# Designing an Antibody Fv Against DedD, Mutation by Mutation

The most distinctive residue of this site is the methionine that opens the target chain. Methionine is greasy and flexible, and here it sits among charged neighbours, so a binder has to offer it nonpolar contact while also satisfying polar and charged groups close by. The target is the cell division protein DedD from Bacillales, and the binder is an antibody Fv, with a heavy chain (VH) and a light chain (VL). Every structure and every effect on binding described here is computed by a prediction model; none has been measured at the bench.

Target, DedD: MITERDMQFINEAEQVAVHATCDLLHVGCVIVKDGAIISSGWNATIPEYKPCSEAGHIMSEDGRCMRQIHAETNAVLNVSNKDDLKGAIAYVTLEPCDNCTKILNQSGISKVIFKNRFKNPFNTYFIKPMEWICLEDLESRFD

Starting Fv: VH: DVQLQESGPSLVKPSQTLSLTCSVTGDSISSFAGSWIRKFPGNRLEYMGFVNTAGQTEYNPSLKSRISITRDTSKNQYYLDLNSVTTEDTATYYCANSEFDYWGQGTLVTVSA VL: DIVLTQSPATLSVTPGNSVSLSCRASQSISKFLHWYQQKSHESPRLLIKYVTISESGIPSRFSGSGSGTDFTLSINSVETEDFGMYFCQQSVEEPFTFGGGTKLEIK

Predicted complex (target, then binder):
Amino acid sequence: MITERDMQFINEAEQVAVHATCDLLHVGCVIVKDGAIISSGWNATIPEYKPCSEAGHIMSEDGRCMRQIHAETNAVLNVSNKDDLKGAIAYVTLEPCDNCTKILNQSGISKVIFKNRFKNPFNTYFIKPMEWICLEDLESRFD
Amino acid sequence: DVQLQESGPSLVKPSQTLSLTCSVTGDSISSFAGSWIRKFPGNRLEYMGFVNTAGQTEYNPSLKSRISITRDTSKNQYYLDLNSVTTEDTATYYCANSEFDYWGQGTLVTVSA
Amino acid sequence: DIVLTQSPATLSVTPGNSVSLSCRASQSISKFLHWYQQKSHESPRLLIKYVTISESGIPSRFSGSGSGTDFTLSINSVETEDFGMYFCQQSVEEPFTFGGGTKLEIK
Repeated sequence: MITERDMQFINEAEQVAVHATCDLLHVGCVIVKDGAIISSGWNATIPEYKPCSEAGHIMSEDGRCMRQIHAETNAVLNVSNKDDLKGAIAYVTLEPCDNCTKILNQSGISKVIFKNRFKNPFNTYFIKPMEWICLEDLESRFD
Repeated sequence: DVQLQESGPSLVKPSQTLSLTCSVTGDSISSFAGSWIRKFPGNRLEYMGFVNTAGQTEYNPSLKSRISITRDTSKNQYYLDLNSVTTEDTATYYCANSEFDYWGQGTLVTVSA
Repeated sequence: DIVLTQSPATLSVTPGNSVSLSCRASQSISKFLHWYQQKSHESPRLLIKYVTISESGIPSRFSGSGSGTDFTLSINSVETEDFGMYFCQQSVEEPFTFGGGTKLEIK
């Protein structure tokens, strides 16, 4: 069941997304353990590399900019103690890609809550055992 | 199709430990969290707690000194232990997933001398 | 703990008529309110989540409304299979709590 705290943490993920350095997509992620944010991240180019506004986008076949380290990956990399990721909850503004899904799974994340769907046909192979909840499905279920 | 089924003794004596099993078919319990809920005589429902996909637990504070929820992923089972029972623990016990959209059929446990 | 008060305790209705079941919370629960049906000798069945969102397979005659502290489950044109117990439940905070139920019975 989604709680008020879950919605507050999604709102926190939206707040950090404003720091994203790619003008195509602004994605934010917070990681929560025992009711506290232990890490955050946003999609950004590698430090000291030119942002997309200066160097242009490197577009994949599925329409993603390849210059960016994804918000979820940055959030995992930014955690102070990797053991705290075990059983933690990831809150993301956009559905993780397949590579980020594998990273979240391997890190020990137990649950991923995301606001909006993003088309990814391969995620179903990598989600288990994580709980996987789309908030858009709760609002747009009957469209 | 996910299915849950509770099993265990129907009669338990006061001061003993109530122990129940939730058997799951149609999916692995490594893929979703399991919950326990009970329904008292008079139709009052009480959420008891859960165990998540990482094996971590959360309990209703009213039960926290007496309750233990565990699992065995190799047997695809959840377990409920409730210590030091009284006649007030007489209820129908249900296991469910964390979203409460899958429930077992329930098992009545009577606590009586 | 958040207390949910359901009224009426029993509601007698002739099939074909419409009814509304009330759930009131002891404090604001925003839209974190869910409805369950339980028929005799069955387990609870989730009907509606987050006030208005019907679960898959739930007949369209069931609908929910409300926010904050006041919530309503409406059943338009009650059918004979609808008789039983109805419970509300909050998920705004743990521990999750249930209402005392409304029994829907044939008049």

Residues are numbered sequentially along each chain shown, not by an antibody scheme.

In the starting model, both chains meet target M1. VH F100 and VL H34, S91 and F96 all touch it. VL F32 and Y50 cover the neighbouring stretch, I2 to M7, with Y50 also reaching L138. VH works the other flank: D27 forms a salt bridge with target K128, T53 hydrogen-bonds to the backbone of S110, and S98 hydrogen-bonds to E131. Each mutant below is compared with the parent, meaning the best design so far.

## VH T53V

The mutant T53V, in CDR-H2, ranks far lower than the parent, which stays in place. In the parent, the T53 side chain hydrogen-bonds to the backbone of target S110. Valine is close to threonine in size but has no hydroxyl, so the loss of that bond is the likely reason. The mutant's own placement is too uncertain to show what V53 touches.

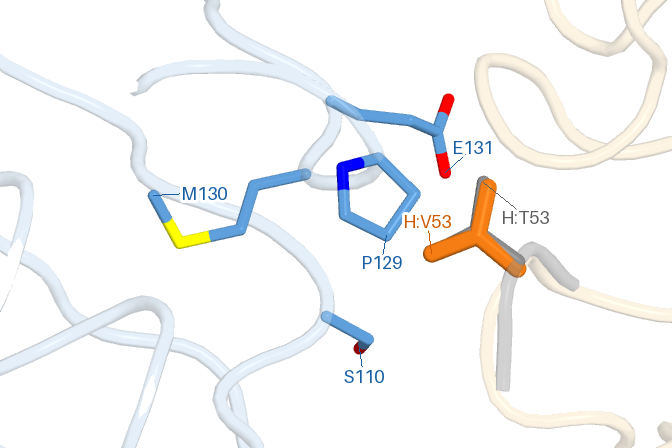
VH T53V near target S110, P129, M130 and E131, with the old side chain in gray, the new one in orange and the target's residues in blue. Throughout, dashed lines are the polar contacts of just the one model drawn; the description keeps to bonds found in a majority of the models.

## VL S54G/S91N

Predicted affinity falls sharply for S54G/S91N, and the parent is kept. S54, in CDR-L2, has no steady contact with the target. S91, in CDR-L3, touches M1 and hydrogen-bonds through its side chain to the backbone of I2. Asparagine is also polar but larger, and may not fit where the small serine did. That is only an inference: the two mutations came together, and the model gives no reliable view of the new contacts.

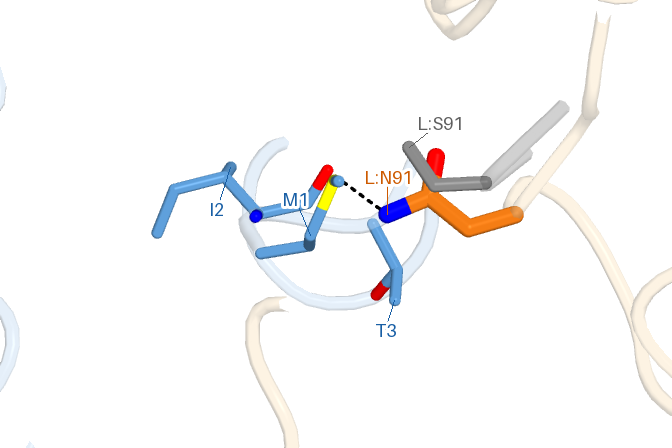
VL S91N beside target M1, I2 and T3.

## VH D27W/S31Q

D27W/S31Q scores below the parent and is not carried forward. Both positions are in CDR-H1 and both face target K128 in the parent: D27 through a salt bridge, S31 through simple contact. Tryptophan carries no charge, so it cannot replace the salt bridge, which probably contributes to the drop. The share due to S31Q cannot be separated, and the mutant's pose is not trustworthy enough to help.

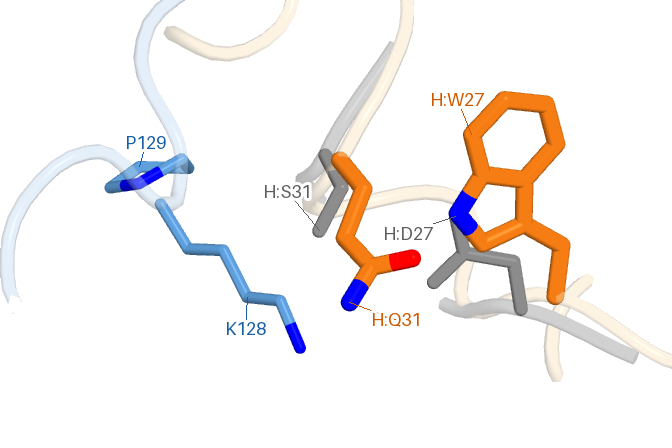
VH D27W and S31Q near target K128 and P129.

## VH A33N

A33N, a single mutation in CDR-H1, is predicted to diminish binding severely, so the parent remains. A33 makes only marginal contact with target E131. Asparagine is bulkier and polar, and a plausible reading is that this spot has little room for it. The contacts alone don't settle the matter, since the mutant has no dependable pose.

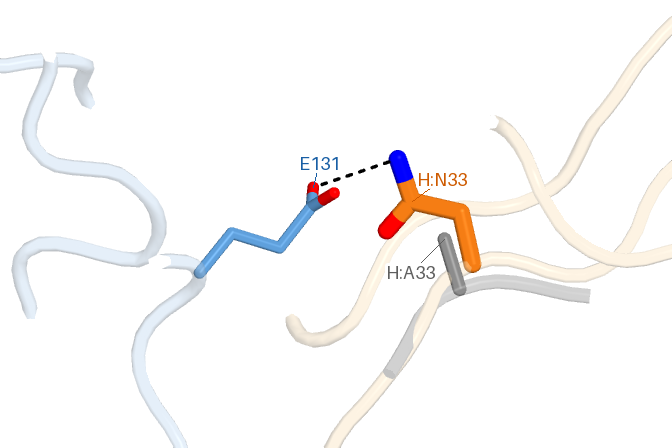
VH A33N facing target E131.

## VH Q56E and VL T52S

Computed binding barely moves with Q56E in CDR-H2 and T52S in CDR-L2, and the parent is retained. Q56 rests against target G87. In the mutant, E56 instead forms a salt bridge with K33, a natural match of opposite charges. T52 has no steady contact before the change, and S52 has none after it. Perhaps the new salt bridge merely makes up for the contact lost at G87.

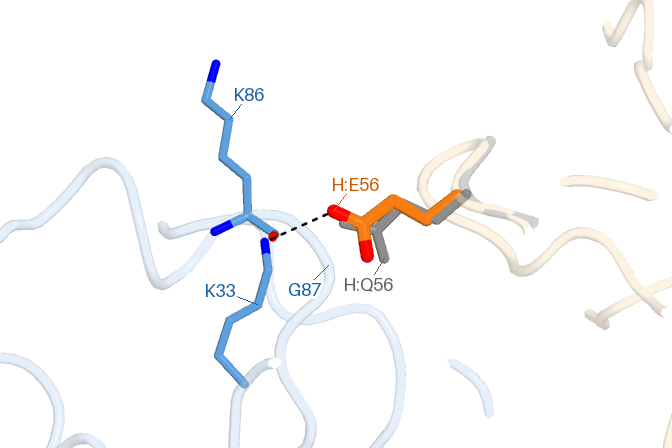
VH Q56E among target K33, K86 and G87.

## VL V92S

V92S, in CDR-L3, ranks higher than the parent and becomes the new parent. V92 pairs backbone to backbone with target E4 and also lays its nonpolar side chain against it. S92 keeps the backbone pairing and adds a hydrogen bond to E4. A polar side chain suits a charged glutamate better than valine does, which probably explains the gain.

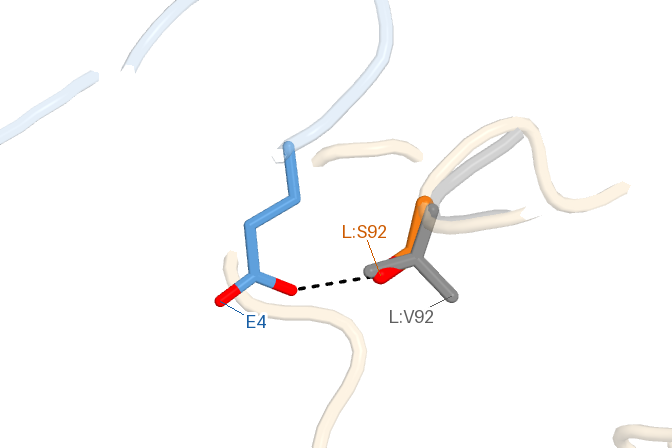
VL V92S next to target E4.

## VH Q56F and VL F32I

With Q56F and F32I together, the mutant falls far below the parent and is dropped. In this parent, the Q56 side chain hydrogen-bonds to the backbone of target K86 and touches G87; phenylalanine cannot make that bond. In CDR-L1, F32 spans I2, T3, E4, M7 and F142, and isoleucine is smaller and lacks the aromatic ring. Either loss could hurt, and nothing here separates them. The new contacts can't be read with confidence.

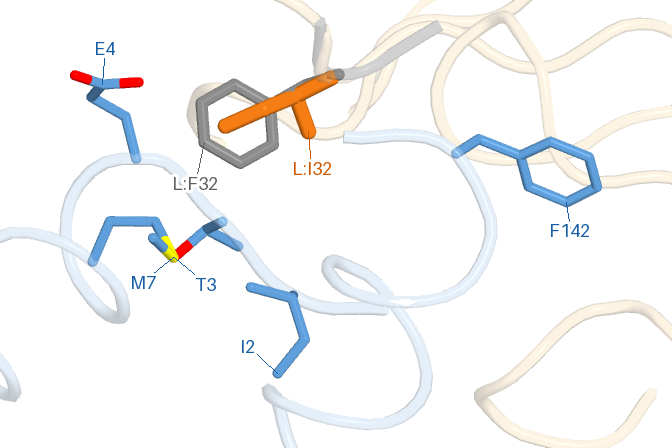
VL F32I surrounded by target I2, T3, E4, M7 and F142.

## VH S30W and VL I53P

S30W and I53P together are predicted to boost binding, and both are carried forward. S30, in CDR-H1, only grazes target P129, whereas W30 lies against both K128 and P129. I53, in CDR-L2, gives up its contact with L138 and most of its contact with R141 when it becomes proline. Elsewhere, VH S31 now reaches P129 and the backbone of VL K49 hydrogen-bonds to R141, while VH E58 comes near D34, an unhelpful pairing of like charges. The larger surface of tryptophan is a reasonable source of the gain, but I53P arrived with it and its own effect is unknown.

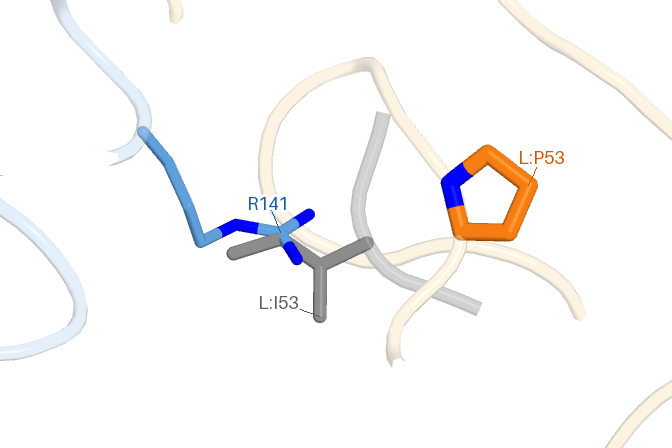
VL I53P near target R141, with the old binder laid onto the new pose.

## VL S92N

Replacing S92 with asparagine leaves the ranking about where it was, so the parent keeps its serine. In this parent, the contact between S92 and target E4 is the backbone pairing alone, and N92 preserves it. With no new contact from the asparagine side chain, a near tie makes sense. VH E58 also no longer sits close to D34, though that brings no clear benefit.

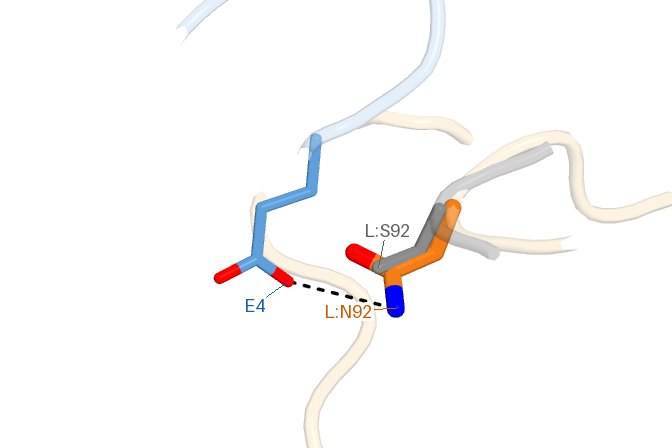
VL S92N beside target E4.

## VL F32V/K49W

F32V/K49W scores far below the parent and goes no further. F32 again touches I2, T3, E4, M7 and F142, a broad patch that the smaller, non-aromatic valine is unlikely to cover. K49, a framework residue, touches M1 and hydrogen-bonds to R141 through its backbone. Tryptophan there is a drastic change in size and charge, so the blame may be shared. The mutant's pose is too doubtful to say more.

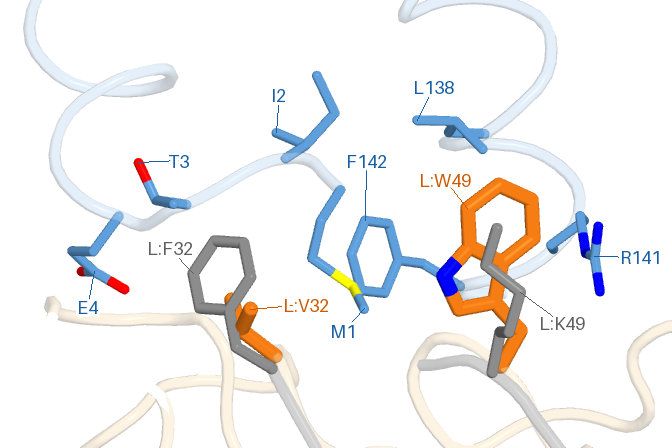
VL F32V and K49W with target M1, I2, T3, E4, L138, R141 and F142.

## VH T53D/S98R

The T53D/S98R mutant ranks lower, and the parent stands. In the parent, the T53 side chain hydrogen-bonds to the backbones of S110 and P129; D53 still touches P129 but makes neither bond. In CDR-H3, S98 hydrogen-bonds to E131, while R98 loses that bond and ends up near K111, positive beside positive. Its backbone pairing with M1 survives. W30 also shifts from K128 and P129 to I127 and W132, and S31 trades its contact with K128 for a hydrogen bond to the backbone of P129. The lost bonds and the like charges together probably outweigh these new contacts.

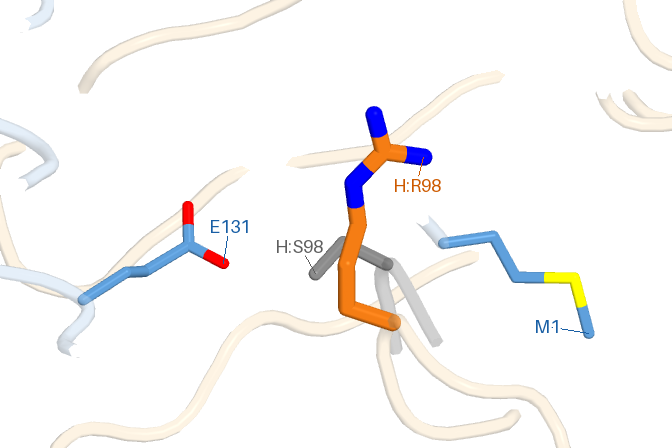
VH S98R between target M1 and E131.

## VH F100L and VL S92K

F100L and S92K together score above the parent, and the pair is carried forward. F100, in CDR-H3, rests against target M1; the smaller L100 scarcely meets it. K92 keeps the backbone pairing with E4, lies against it and adds a salt bridge. Lysine and glutamate carry opposite charges, so K92 is the likelier contributor, but no mutant tests either change alone.

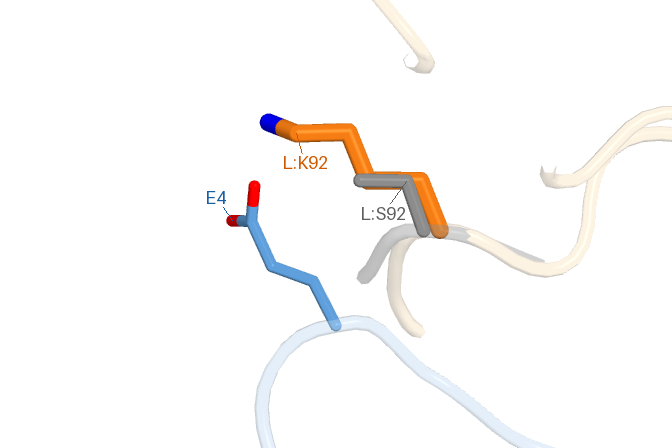
VL S92K facing target E4.

## VH D27R/S98V

Predicted affinity drops with D27R/S98V, and the parent is kept. D27 forms its salt bridge with target K128; R27 has the same charge as that lysine and holds no steady contact. S98 hydrogen-bonds to E131, and V98, without a polar side chain, only skims M1 and E131. Both losses point the same way, but their shares can't be divided.

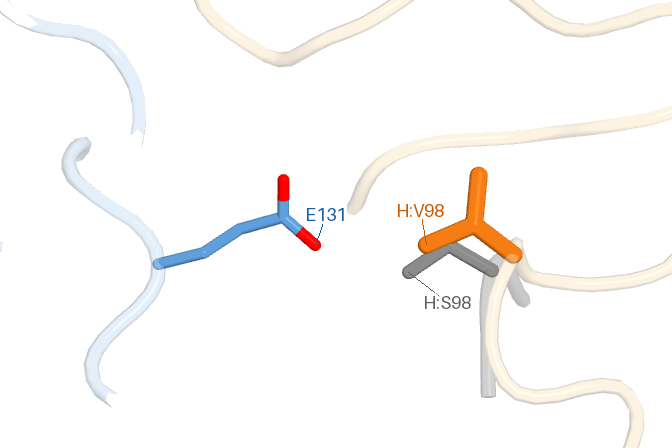
VH S98V near target E131.

## VL K31Y

K31Y, in CDR-L1, comes out level with the parent, which is not replaced. The K31 side chain hydrogen-bonds to the backbone of target R141 and touches F142. Y31 gives up the hydrogen bond but lies against L138 and F142. VL V51 gains contact with F142 as F32 loses it. An aromatic contact traded for a polar one may explain the balance.

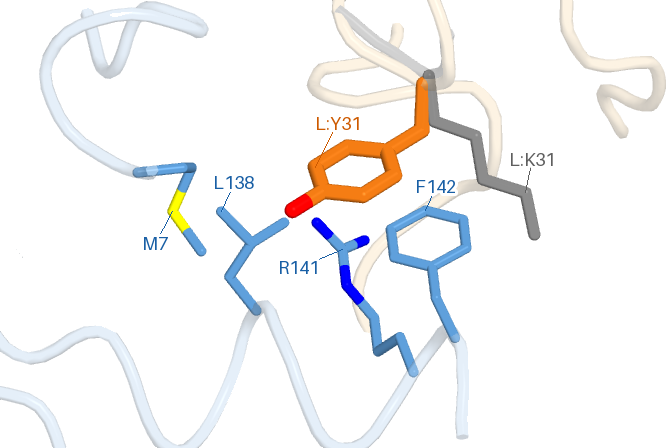
VL K31Y among target M7, L138, R141 and F142.

## The best design

The best design overall is the F100L/S92K mutant. Relative to the start it carries S30W and F100L in VH, and I53P and V92K in VL. It ranks far above the starting Fv, although its predicted interface is only moderately confident.

Best Fv: VH: DVQLQESGPSLVKPSQTLSLTCSVTGDSIWSFAGSWIRKFPGNRLEYMGFVNTAGQTEYNPSLKSRISITRDTSKNQYYLDLNSVTTEDTATYYCANSELDYWGQGTLVTVSA VL: DIVLTQSPATLSVTPGNSVSLSCRASQSISKFLHWYQQKSHESPRLLIKYVTPSESGIPSRFSGSGSGTDFTLSINSVETEDFGMYFCQQSKEEPFTFGGGTKLEIK

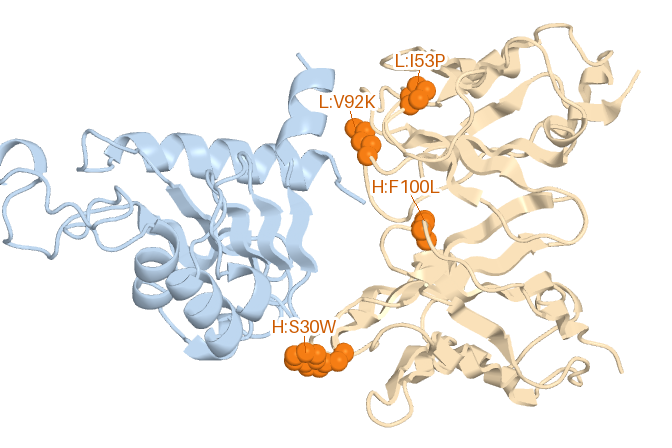
The whole final complex, with the target in pale blue, the binder in pale orange and the side chains that differ from the start as orange spheres.

## What this target wants from a binder

The predictions favor a polar or positively charged side chain at VL 92, facing E4. Serine beats valine there, asparagine merely matches serine, and lysine appears in the best design, though it arrived with F100L. At VL 32, they favor keeping the broad aromatic ring over I2 to M7: isoleucine and valine both come with steep losses, each alongside another mutation.

On the VH side, a negative charge at 27 suits K128, and both replacements tried fare worse in paired mutants. T53 should keep its small hydroxyl side chain; valine alone is very costly, and aspartate also appears in a weaker mutant. S98 looks best left small and polar beside E131, with the same caution about paired changes. A large aromatic at VH 30 looks promising against K128 and P129, but its effect was never separated from that of I53P.

Some positions are more tolerant. VL 31 accepts lysine or tyrosine, and VH 56 seems to accept glutamine or glutamate, while phenylalanine there is doubtful. The predictions advise against added bulk at VH A33 and probably at VL S91, and against placing positive charge near K111 or K128.